Mutations in a minibinder against a scytalone dehydratase-like protein

The target is a scytalone dehydratase-like domain-containing protein from leotiomyceta.

Target sequence: MTTTLTNSFEDERTFRDISFKWTIAWDKKDISTFLAIAAPEIVADYSELLVDGTATRAEPEAWFKRAFQHDQIGHPDLKTQHLLGACMFTRISETEARGDWQARAFHTRTHKDGHEAQWDVSSFVEHTYLKVDGVWKFGGWRPNTITANVGKFDDVVGLVK

Starting binder sequence: NRERRRQLRKARRAKRDAKRLYRQAMADIDAGADAAEVAERLLDGLFSLLWQLLFGVITSMQSRGDKDFDREVEKIEKEVRKLERRAERILREQ

A model of the two together, with the target as the first chain:
Amino acid sequence: MTTTLTNSFEDERTFRDISFKWTIAWDKKDISTFLAIAAPEIVADYSELLVDGTATRAEPEAWFKRAFQHDQIGHPDLKTQHLLGACMFTRISETEARGDWQARAFHTRTHKDGHEAQWDVSSFVEHTYLKVDGVWKFGGWRPNTITANVGKFDDVVGLVK
Amino acid sequence: NRERRRQLRKARRAKRDAKRLYRQAMADIDAGADAAEVAERLLDGLFSLLWQLLFGVITSMQSRGDKDFDREVEKIEKEVRKLERRAERILREQ
């Protein structure tokens, strides 16, 4: 039989702040903001959407640098906005909580020929919060449901051919 | 249809590119390059290819029911992930 833990209002405010800063770090391509909120190891978990059920575990600096390469989501002409909607928090343990978020990610790329491309994804995504040395940090994310997918990744990410 | 064929073609190219990156990385290490630097560059390249596969799978979800497409993309992803794990092992062992 599992005992349900609860979050204080103060903890839940902290979780929302962390998740908003994650979106800012992503959308402004801001490694300093990402490192300020990140746990020592983060988990980028796309396993629910992939056949291979393995999540990516990485040190946050290395992960961010790989993800934000210029031929990836770090391209300066790629603009993004991650909108977080309503959420529900669940306490897992004294040192772990989960946020179940409604999310929508907008991607816009302006190519040199003036062509504008868009890729928009609506999803449900889990965010993990870990208490590290008494301080809540961002532990990772796990999209578990895609509800809309409009446009193409290839049209917004990478170098123009 | 046309979009599925395009995505499958991209997945197959990603597999070829991953194998080429891995072979070049191993050759560079054999030639005396710093193994940690080579492994990190290899991981950067493989990460890029895995993103392409991930979002190719997501884009194709609207075309459900093509078992042959899904199975082939799955095989390609697993092959690229194997190369990723080898690169990570090199980096850990330095």
């Amino acid at each position: 039989m599992t005992t349900t833990l609860t979050n204080s209002f103060e903890d839940e405010r902290t979780f929302r702040d962390i998740s908003f800063k994650w979106t800012i770090a992503w959308d402004k391509k801001d490694i300093s903001t990402f490192l300020a909120i990140a746990a020592p190891e983060i988990v980028a978990d796309y396993s629910e959407l992939l056949v291979d059920g393995t999540a990516t575990r990485a040190e946050p600096e290395a992960w961010f640098k790989r993800a934000f390469q210029h031929d990836q989501i770090g391209h300066p002409d790629l603009k993004t906005q991650h909108l977080l909607g309503a959420c529900m928090f669940t306490r897992i343990s004294e040192t772990e909580a989960r946020g179940d978020w409604q999310a929508r990610a907008f991607h816009t790329r302006t190519h040199k020929d003036g062509h504008e491309a868009q890729w928009d994804v609506s999803s449900f995504v889990e965010h993990t919060y870990l208490k590290v040395d008494g301080v809540w940090k961002f532990g990772g994310w796990r999209p578990n449901t895609i509800t809309a997918n409009v446009g193409k990744f290839d049209d917004v990410v990478g170098l123009v051919k | 249809n046309r979009e599925r064929r395009r995505q499958l073609r991209k997945a197959r190219r990603a597999k070829r590119d991953a194998k080429r990156l891995y072979r070049q990385a191993m050759a560079d290490i054999d030639a005396g390059a710093d193994a940690a630097e080579v492994a990190e560059r290899l991981l950067d390249g493989l990460f890029s290819l895995l993103w392409q596969l991930l979002f190719g799978v997501i884009t194709s979800m609207q075309s459900r029911g093509d078992k042959d497409f899904d199975r082939e993309v799955e095989k390609i992803e697993k092959e690229v992930r194997k190369l990723e794990r080898r690169a990570e092992r090199i980096l850990r062992e330095q």

All structures and binding outcomes here are computed predictions, and none has been measured.

1. Is predicted binding worse or better with lysine in place of Arg81, which reaches from the binder's third helix to form a salt bridge with target Asp52? Result: Neither; it is about the same, and the starting design is kept. Lysine only grazes target Thr54, and new contacts elsewhere may offset the lost bridge.

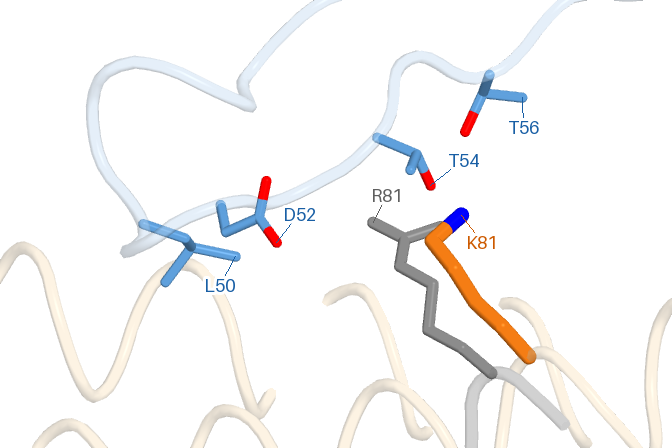
Lysine (orange) in place of binder Arg81 (gray), with target Leu50, Asp52, Thr54 and Thr56 (blue). Throughout, dashed lines are the polar contacts of just the one model drawn; a bond that most other predictions lack is treated as absent in the text.

2. Trp51, in the binder's second helix, rests against target Trp26, Tyr46 and Phe153. Would methionine in its place strengthen the modelled grip? Result: No, predicted binding stays roughly where it was, and tryptophan remains. Methionine merely brushes target Gln72. The binder picks up contacts with target Leu50, Val51 and Thr56, which perhaps compensate.

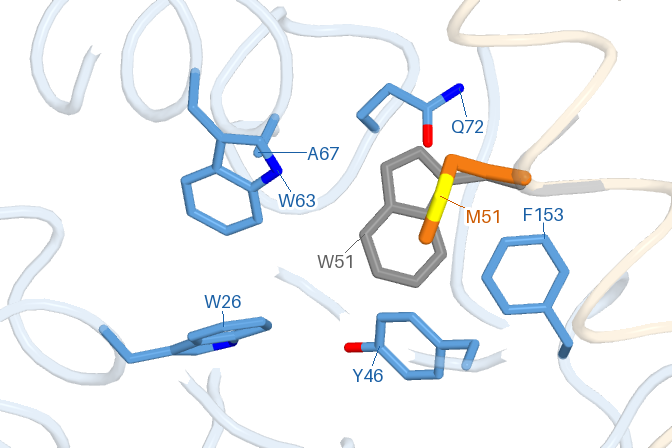
Methionine in place of binder Trp51, with target Trp26, Tyr46, Gln72 and Phe153.

3. Thr59, in the binder's second helix, scarcely reaches target Asn149 and Phe153. Would leucine in its place be a step backward? Result: No, a large predicted step forward, and this becomes the best design so far. Leucine settles against target Leu49 and makes a backbone hydrogen bond to Asn149, while binder Lys78 meets target Asp52. A larger, nonpolar side chain probably fills this hydrophobic spot better than threonine does.

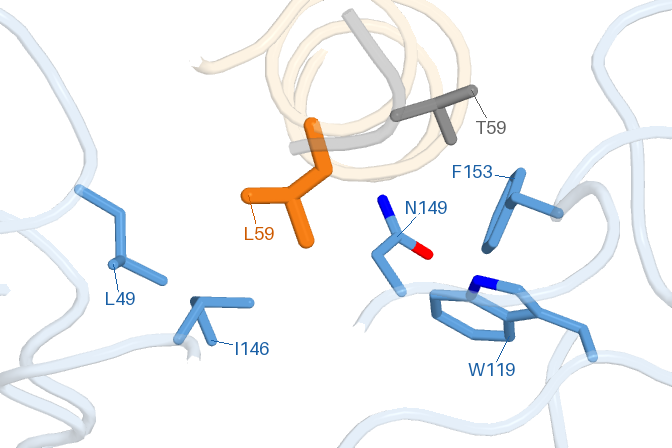
Leucine in place of binder Thr59, with target Leu49, Ile146, Asn149 and Phe153.

4. In the Leu59 design, binder Arg81 only skims target Leu50, Thr54 and Thr56. Is predicted binding gained or reduced with alanine in its place? Result: Neither; it is essentially unchanged, and arginine stays. Alanine makes no lasting contact, suggesting that the long side chain adds little here.

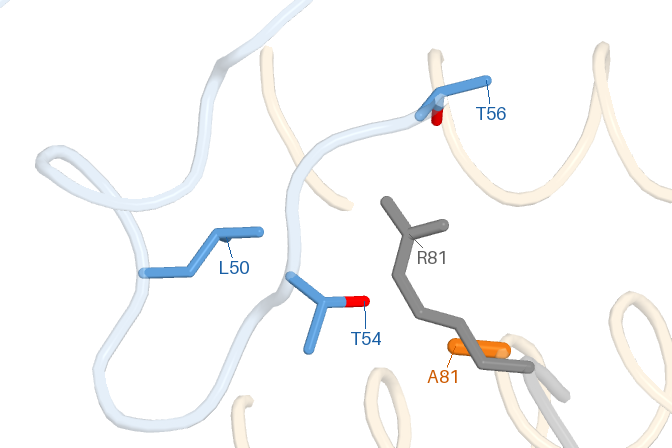
Alanine in place of binder Arg81, with target Leu50, Thr54 and Thr56.

5. Is computed binding worse or better with lysine in place of binder Trp51, which now lies against target Trp26, Tyr46, Ile73 and Phe153? Result: Far worse, so tryptophan is kept. The binder cannot be placed reliably, leaving no contacts to interpret. Since methionine is tolerated in the starting design, the likely trouble is burying a charge among nonpolar residues, more than losing the ring.

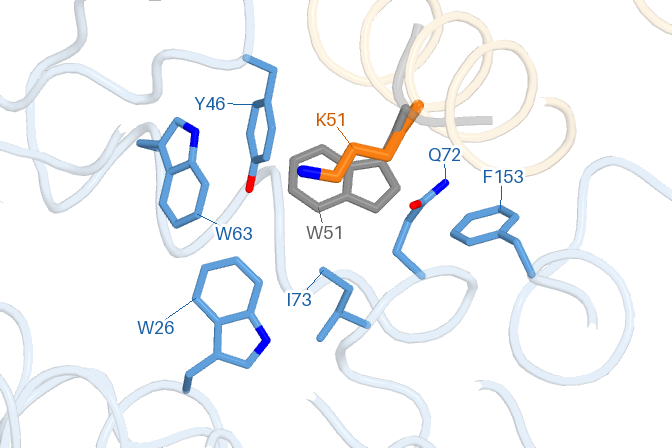
Lysine in place of binder Trp51, overlaid on the earlier design's pose, with target Trp26, Tyr46, Ile73 and Phe153.

6. Arg13, in the binder's first helix, grazes target Val160. Would leucine in its place strengthen the predicted grip? Result: No, it stays about level, and the mutation is left behind. Leucine finds no steady partner. Binder Trp51 loses target Tyr46 and binder Leu59 loses its hydrogen bond, so neither contact seems essential.

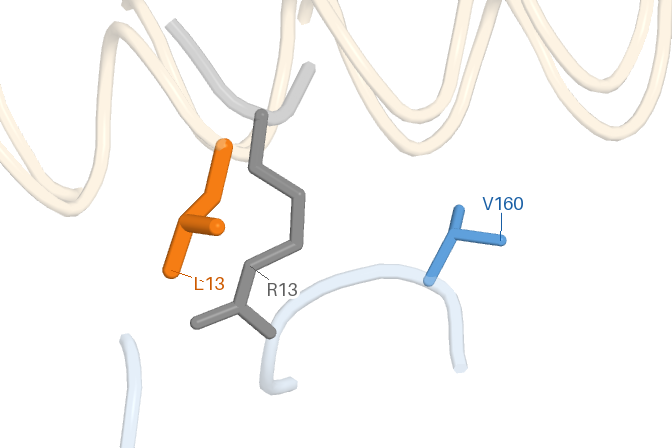
Leucine in place of binder Arg13, with target Val160.

7. Phe55, in the binder's second helix, nestles among target Tyr46, Trp119 and Phe153. Would leucine in its place be a step backward? Result: Yes, predicted binding worsens, and phenylalanine stays. Leucine holds target Trp119 and Phe153 but loses Tyr46, and binder Lys78 leaves target Asp52. A broad, flat ring probably spans this aromatic cluster better.

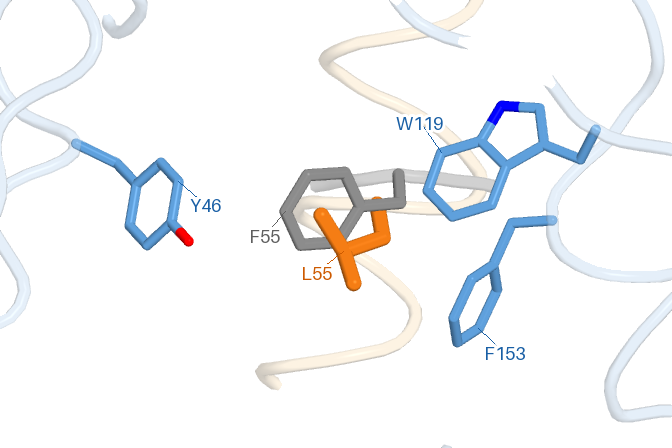
Leucine in place of binder Phe55, with target Tyr46, Trp119 and Phe153.

8. Is modelled binding gained or reduced with valine in place of binder Phe55, amid the same aromatic target residues? Result: Greatly reduced, so Phe55 is retained. Valine also keeps target Trp119 and Phe153 while missing Tyr46, and binder Glu74 gains a hydrogen bond to the backbone of target Val51. Valine is small and branches next to the backbone, which may both leave a gap and suit the helix poorly.

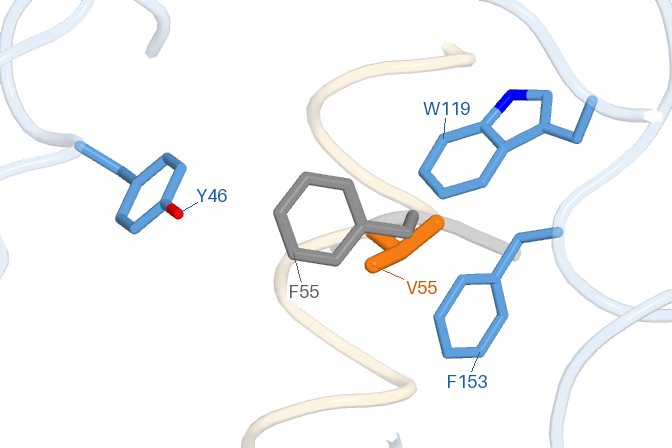
Valine in place of binder Phe55, with target Tyr46, Trp119 and Phe153.

9. Ser60, in the binder's second helix, lightly touches target Asn149. Is predicted binding worse or better with asparagine in its place? Result: Neither, and serine stays. Asparagine hydrogen bonds to Asn149, while binder Lys78 loses target Asp52. The new bond may do little more than replace one with water.

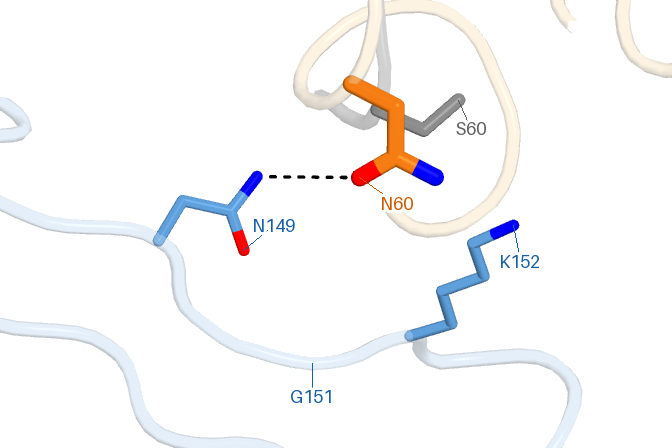
Asparagine in place of binder Ser60, with target Asn149, Gly151 and Lys152.

10. Glu77, in the binder's third helix, just reaches target Leu50. Would methionine in its place strengthen the modelled grip? Result: Yes, it strengthens predicted binding and joins Leu59 in the best design so far. Methionine lies against target Leu50. Binder Leu59 now leans on target Asn149 and binder Glu74 bonds to the backbone of target Asp52, though binder Trp51 loses target Tyr46. A nonpolar side chain likely suits Leu50, and removing a negative charge near Asp52 may also help.

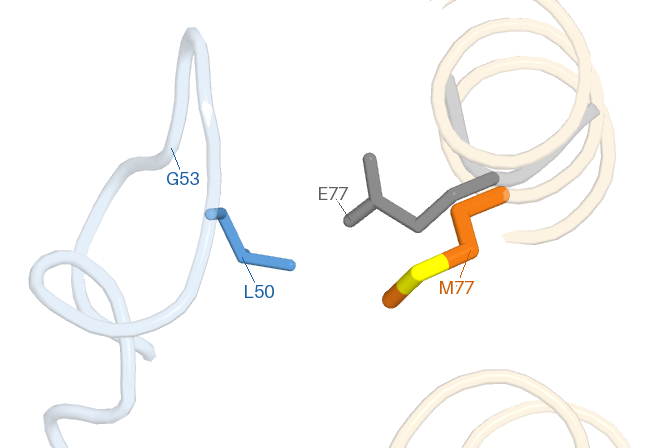
Methionine in place of binder Glu77, with target Leu50 and Gly53.

11. Gln62, in the binder's second helix, has only glancing contact with target Leu49 and Ile146. Would arginine in its place be a step backward? Result: No, a predicted step forward, and the best design so far now carries Leu59, Met77 and Arg62. Arginine rests on target Leu49 and hydrogen bonds to its backbone, its length probably allowing both at once. Binder Arg71 also meets target Val51, and binder Glu74 bonds to the backbone of target Gly53.

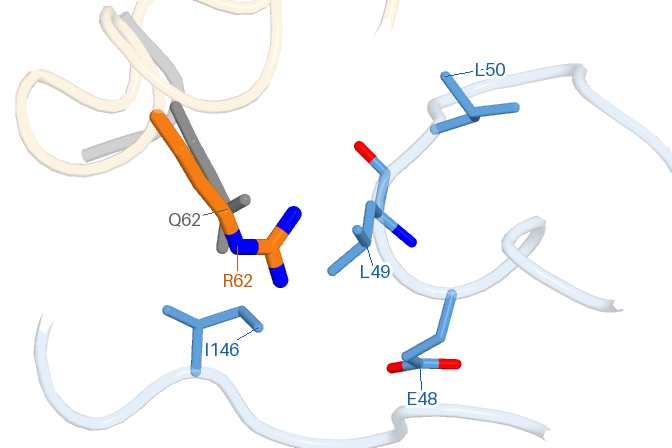
Arginine in place of binder Gln62, with target Glu48, Leu49, Leu50 and Ile146.

12. Lys10, in the binder's first helix, forms a salt bridge with target Asp154. Is computed binding gained or reduced with tyrosine in its place? Result: Neither; it hardly moves, and lysine stays. Tyrosine has no persistent contact, so the bridge appears dispensable.

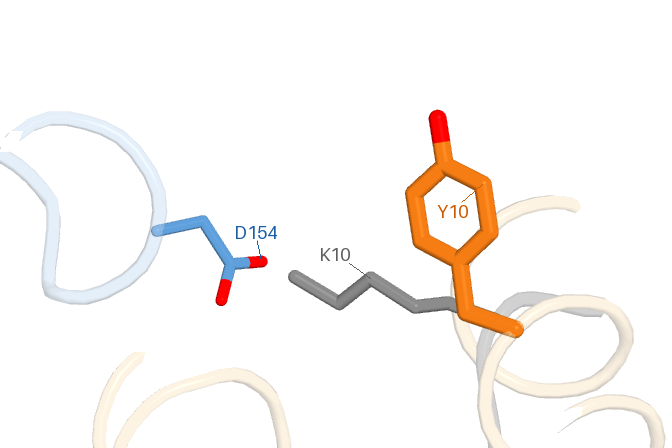
Tyrosine in place of binder Lys10, with target Asp154.

13. Lys78, in the binder's third helix, now only brushes target Asp52. Is predicted binding worse or better with threonine in its place? Result: Neither, so lysine remains. Threonine makes no steady contact, while binder Arg62 adds a hydrogen bond to the backbone of target Glu48. Position 78 seems peripheral.

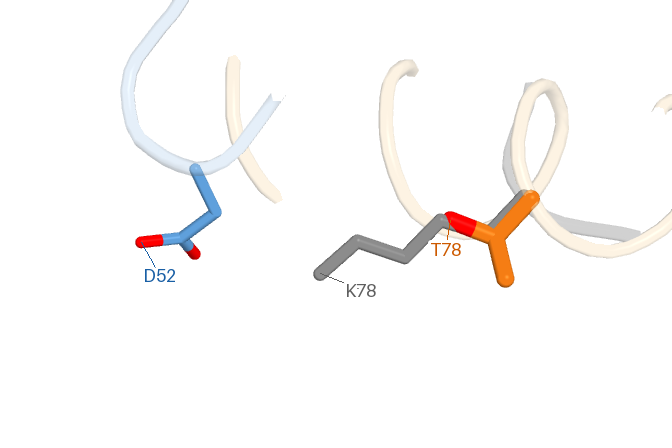
Threonine in place of binder Lys78, with target Asp52.

14. Would arginine in place of binder Lys10, the salt bridge partner of target Asp154, strengthen the modelled grip? Result: No, predicted binding stays roughly where it was, and lysine is kept. Arginine forms the same bridge, as one might expect from another long, positive side chain.

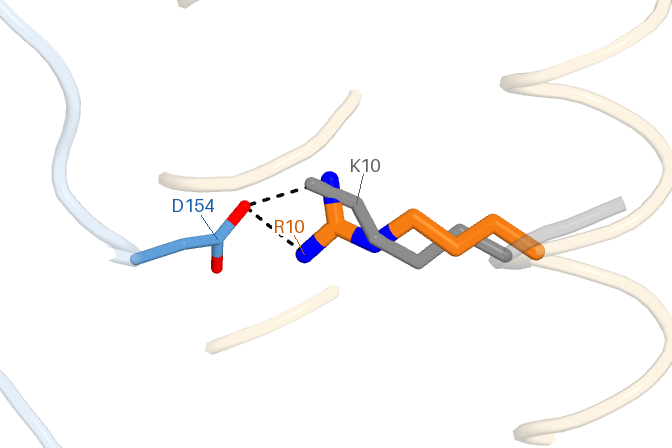
Arginine in place of binder Lys10, with target Asp154.

15. Glu40, in the binder's second helix, forms a salt bridge with target Arg66. Would aspartate in its place be a step backward? Result: No, the prediction is more like standing still, and glutamate stays. Aspartate keeps the bridge and adds a backbone hydrogen bond to Arg66. Either acid apparently serves.

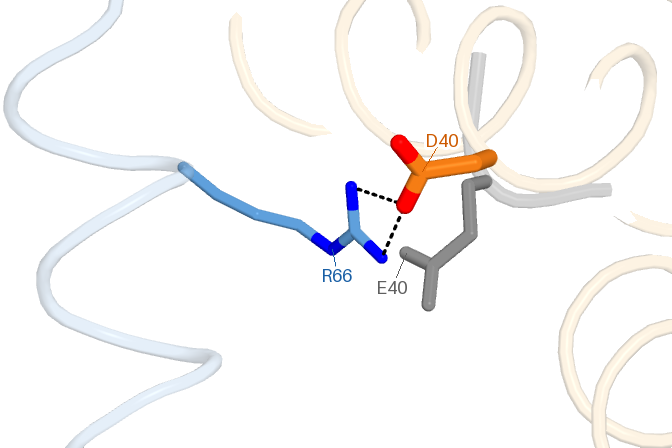
Aspartate in place of binder Glu40, with target Arg66.

16. Glu74, in the binder's third helix, lies against target Leu50 and Val51 and hydrogen bonds to the loop backbone at Val51, Asp52 and Gly53, despite sharing Asp52's charge. Is predicted binding gained or reduced with phenylalanine in its place? Result: Reduced, so glutamate is retained. The ring touches target Leu50, Asp52 and Gly53 but cannot make those hydrogen bonds, which probably explains the decline. Binder Leu54 gains target Leu50, while binder Trp51 and Arg71 lose target Trp63 and Val51, respectively.

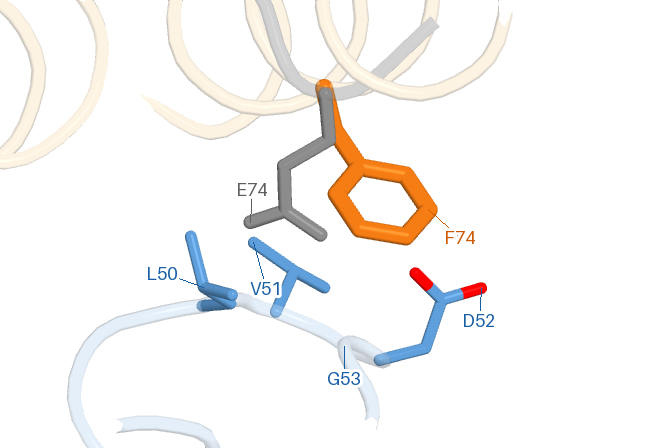
Phenylalanine in place of binder Glu74, with target Leu50, Val51, Asp52 and Gly53.

17. Is computed binding worse or better with isoleucine in place of binder Phe55, still seated among target Tyr46, Trp119 and Phe153? Result: Far worse, and phenylalanine stays. Isoleucine keeps target Trp119 and Phe153 but loses Tyr46. Contacts shift along the helix: binder Trp51 and Gln52 gain some, while Asp44, Ser48 and Leu59 lose some. Isoleucine matches leucine in size but branches like valine, so shape probably adds to the cost of losing the ring.

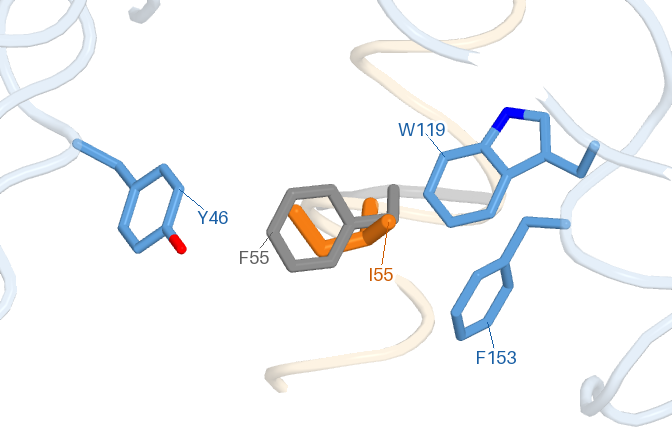
Isoleucine in place of binder Phe55, with target Tyr46, Trp119 and Phe153.

The best design overall has leucine in place of Thr59, arginine in place of Gln62 and methionine in place of Glu77. It is predicted to bind far better than the start, with a confidently modelled interface.

Final binder sequence: NRERRRQLRKARRAKRDAKRLYRQAMADIDAGADAAEVAERLLDGLFSLLWQLLFGVILSMRSRGDKDFDREVEKIMKEVRKLERRAERILREQ

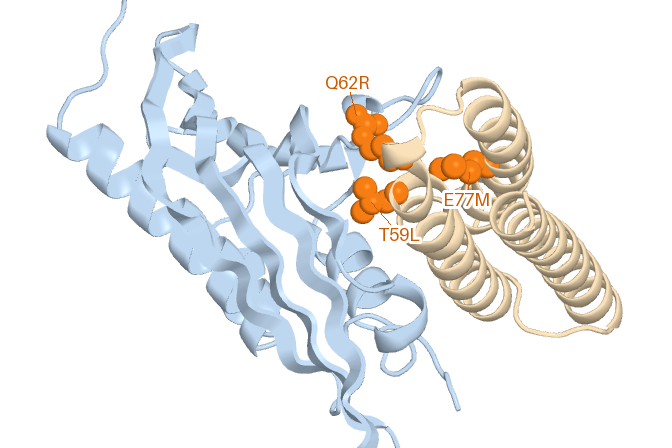
The final complex, with the target pale blue, the binder pale orange and the side chains that differ from the start as orange spheres.

What does this target want from a binder? The predictions favor a hydrophobic second helix against its aromatic residues, with phenylalanine at binder position 55 and a nonpolar side chain such as tryptophan at 51. They favor leucine at 59, near target Ile146 and Asn149, and arginine at 62 to reach the backbone of target Leu49. Binder Asp44, Phe47 and Ser48 also engage the target, though no mutation tests them.

On the binder's third helix, the predictions favor glutamate at 74 to hydrogen bond with the target's loop, and methionine over glutamate at 77, although its contact with target Leu50 is not a steady feature of the final model. Binder positions 10, 13, 40, 60, 78 and 81 appear indifferent to the mutations tried. The changes to avoid, by these predictions, are lysine at 51, an aliphatic side chain at 55, especially one branched next to the backbone, and trading the hydrogen bonds at 74 for nonpolar bulk.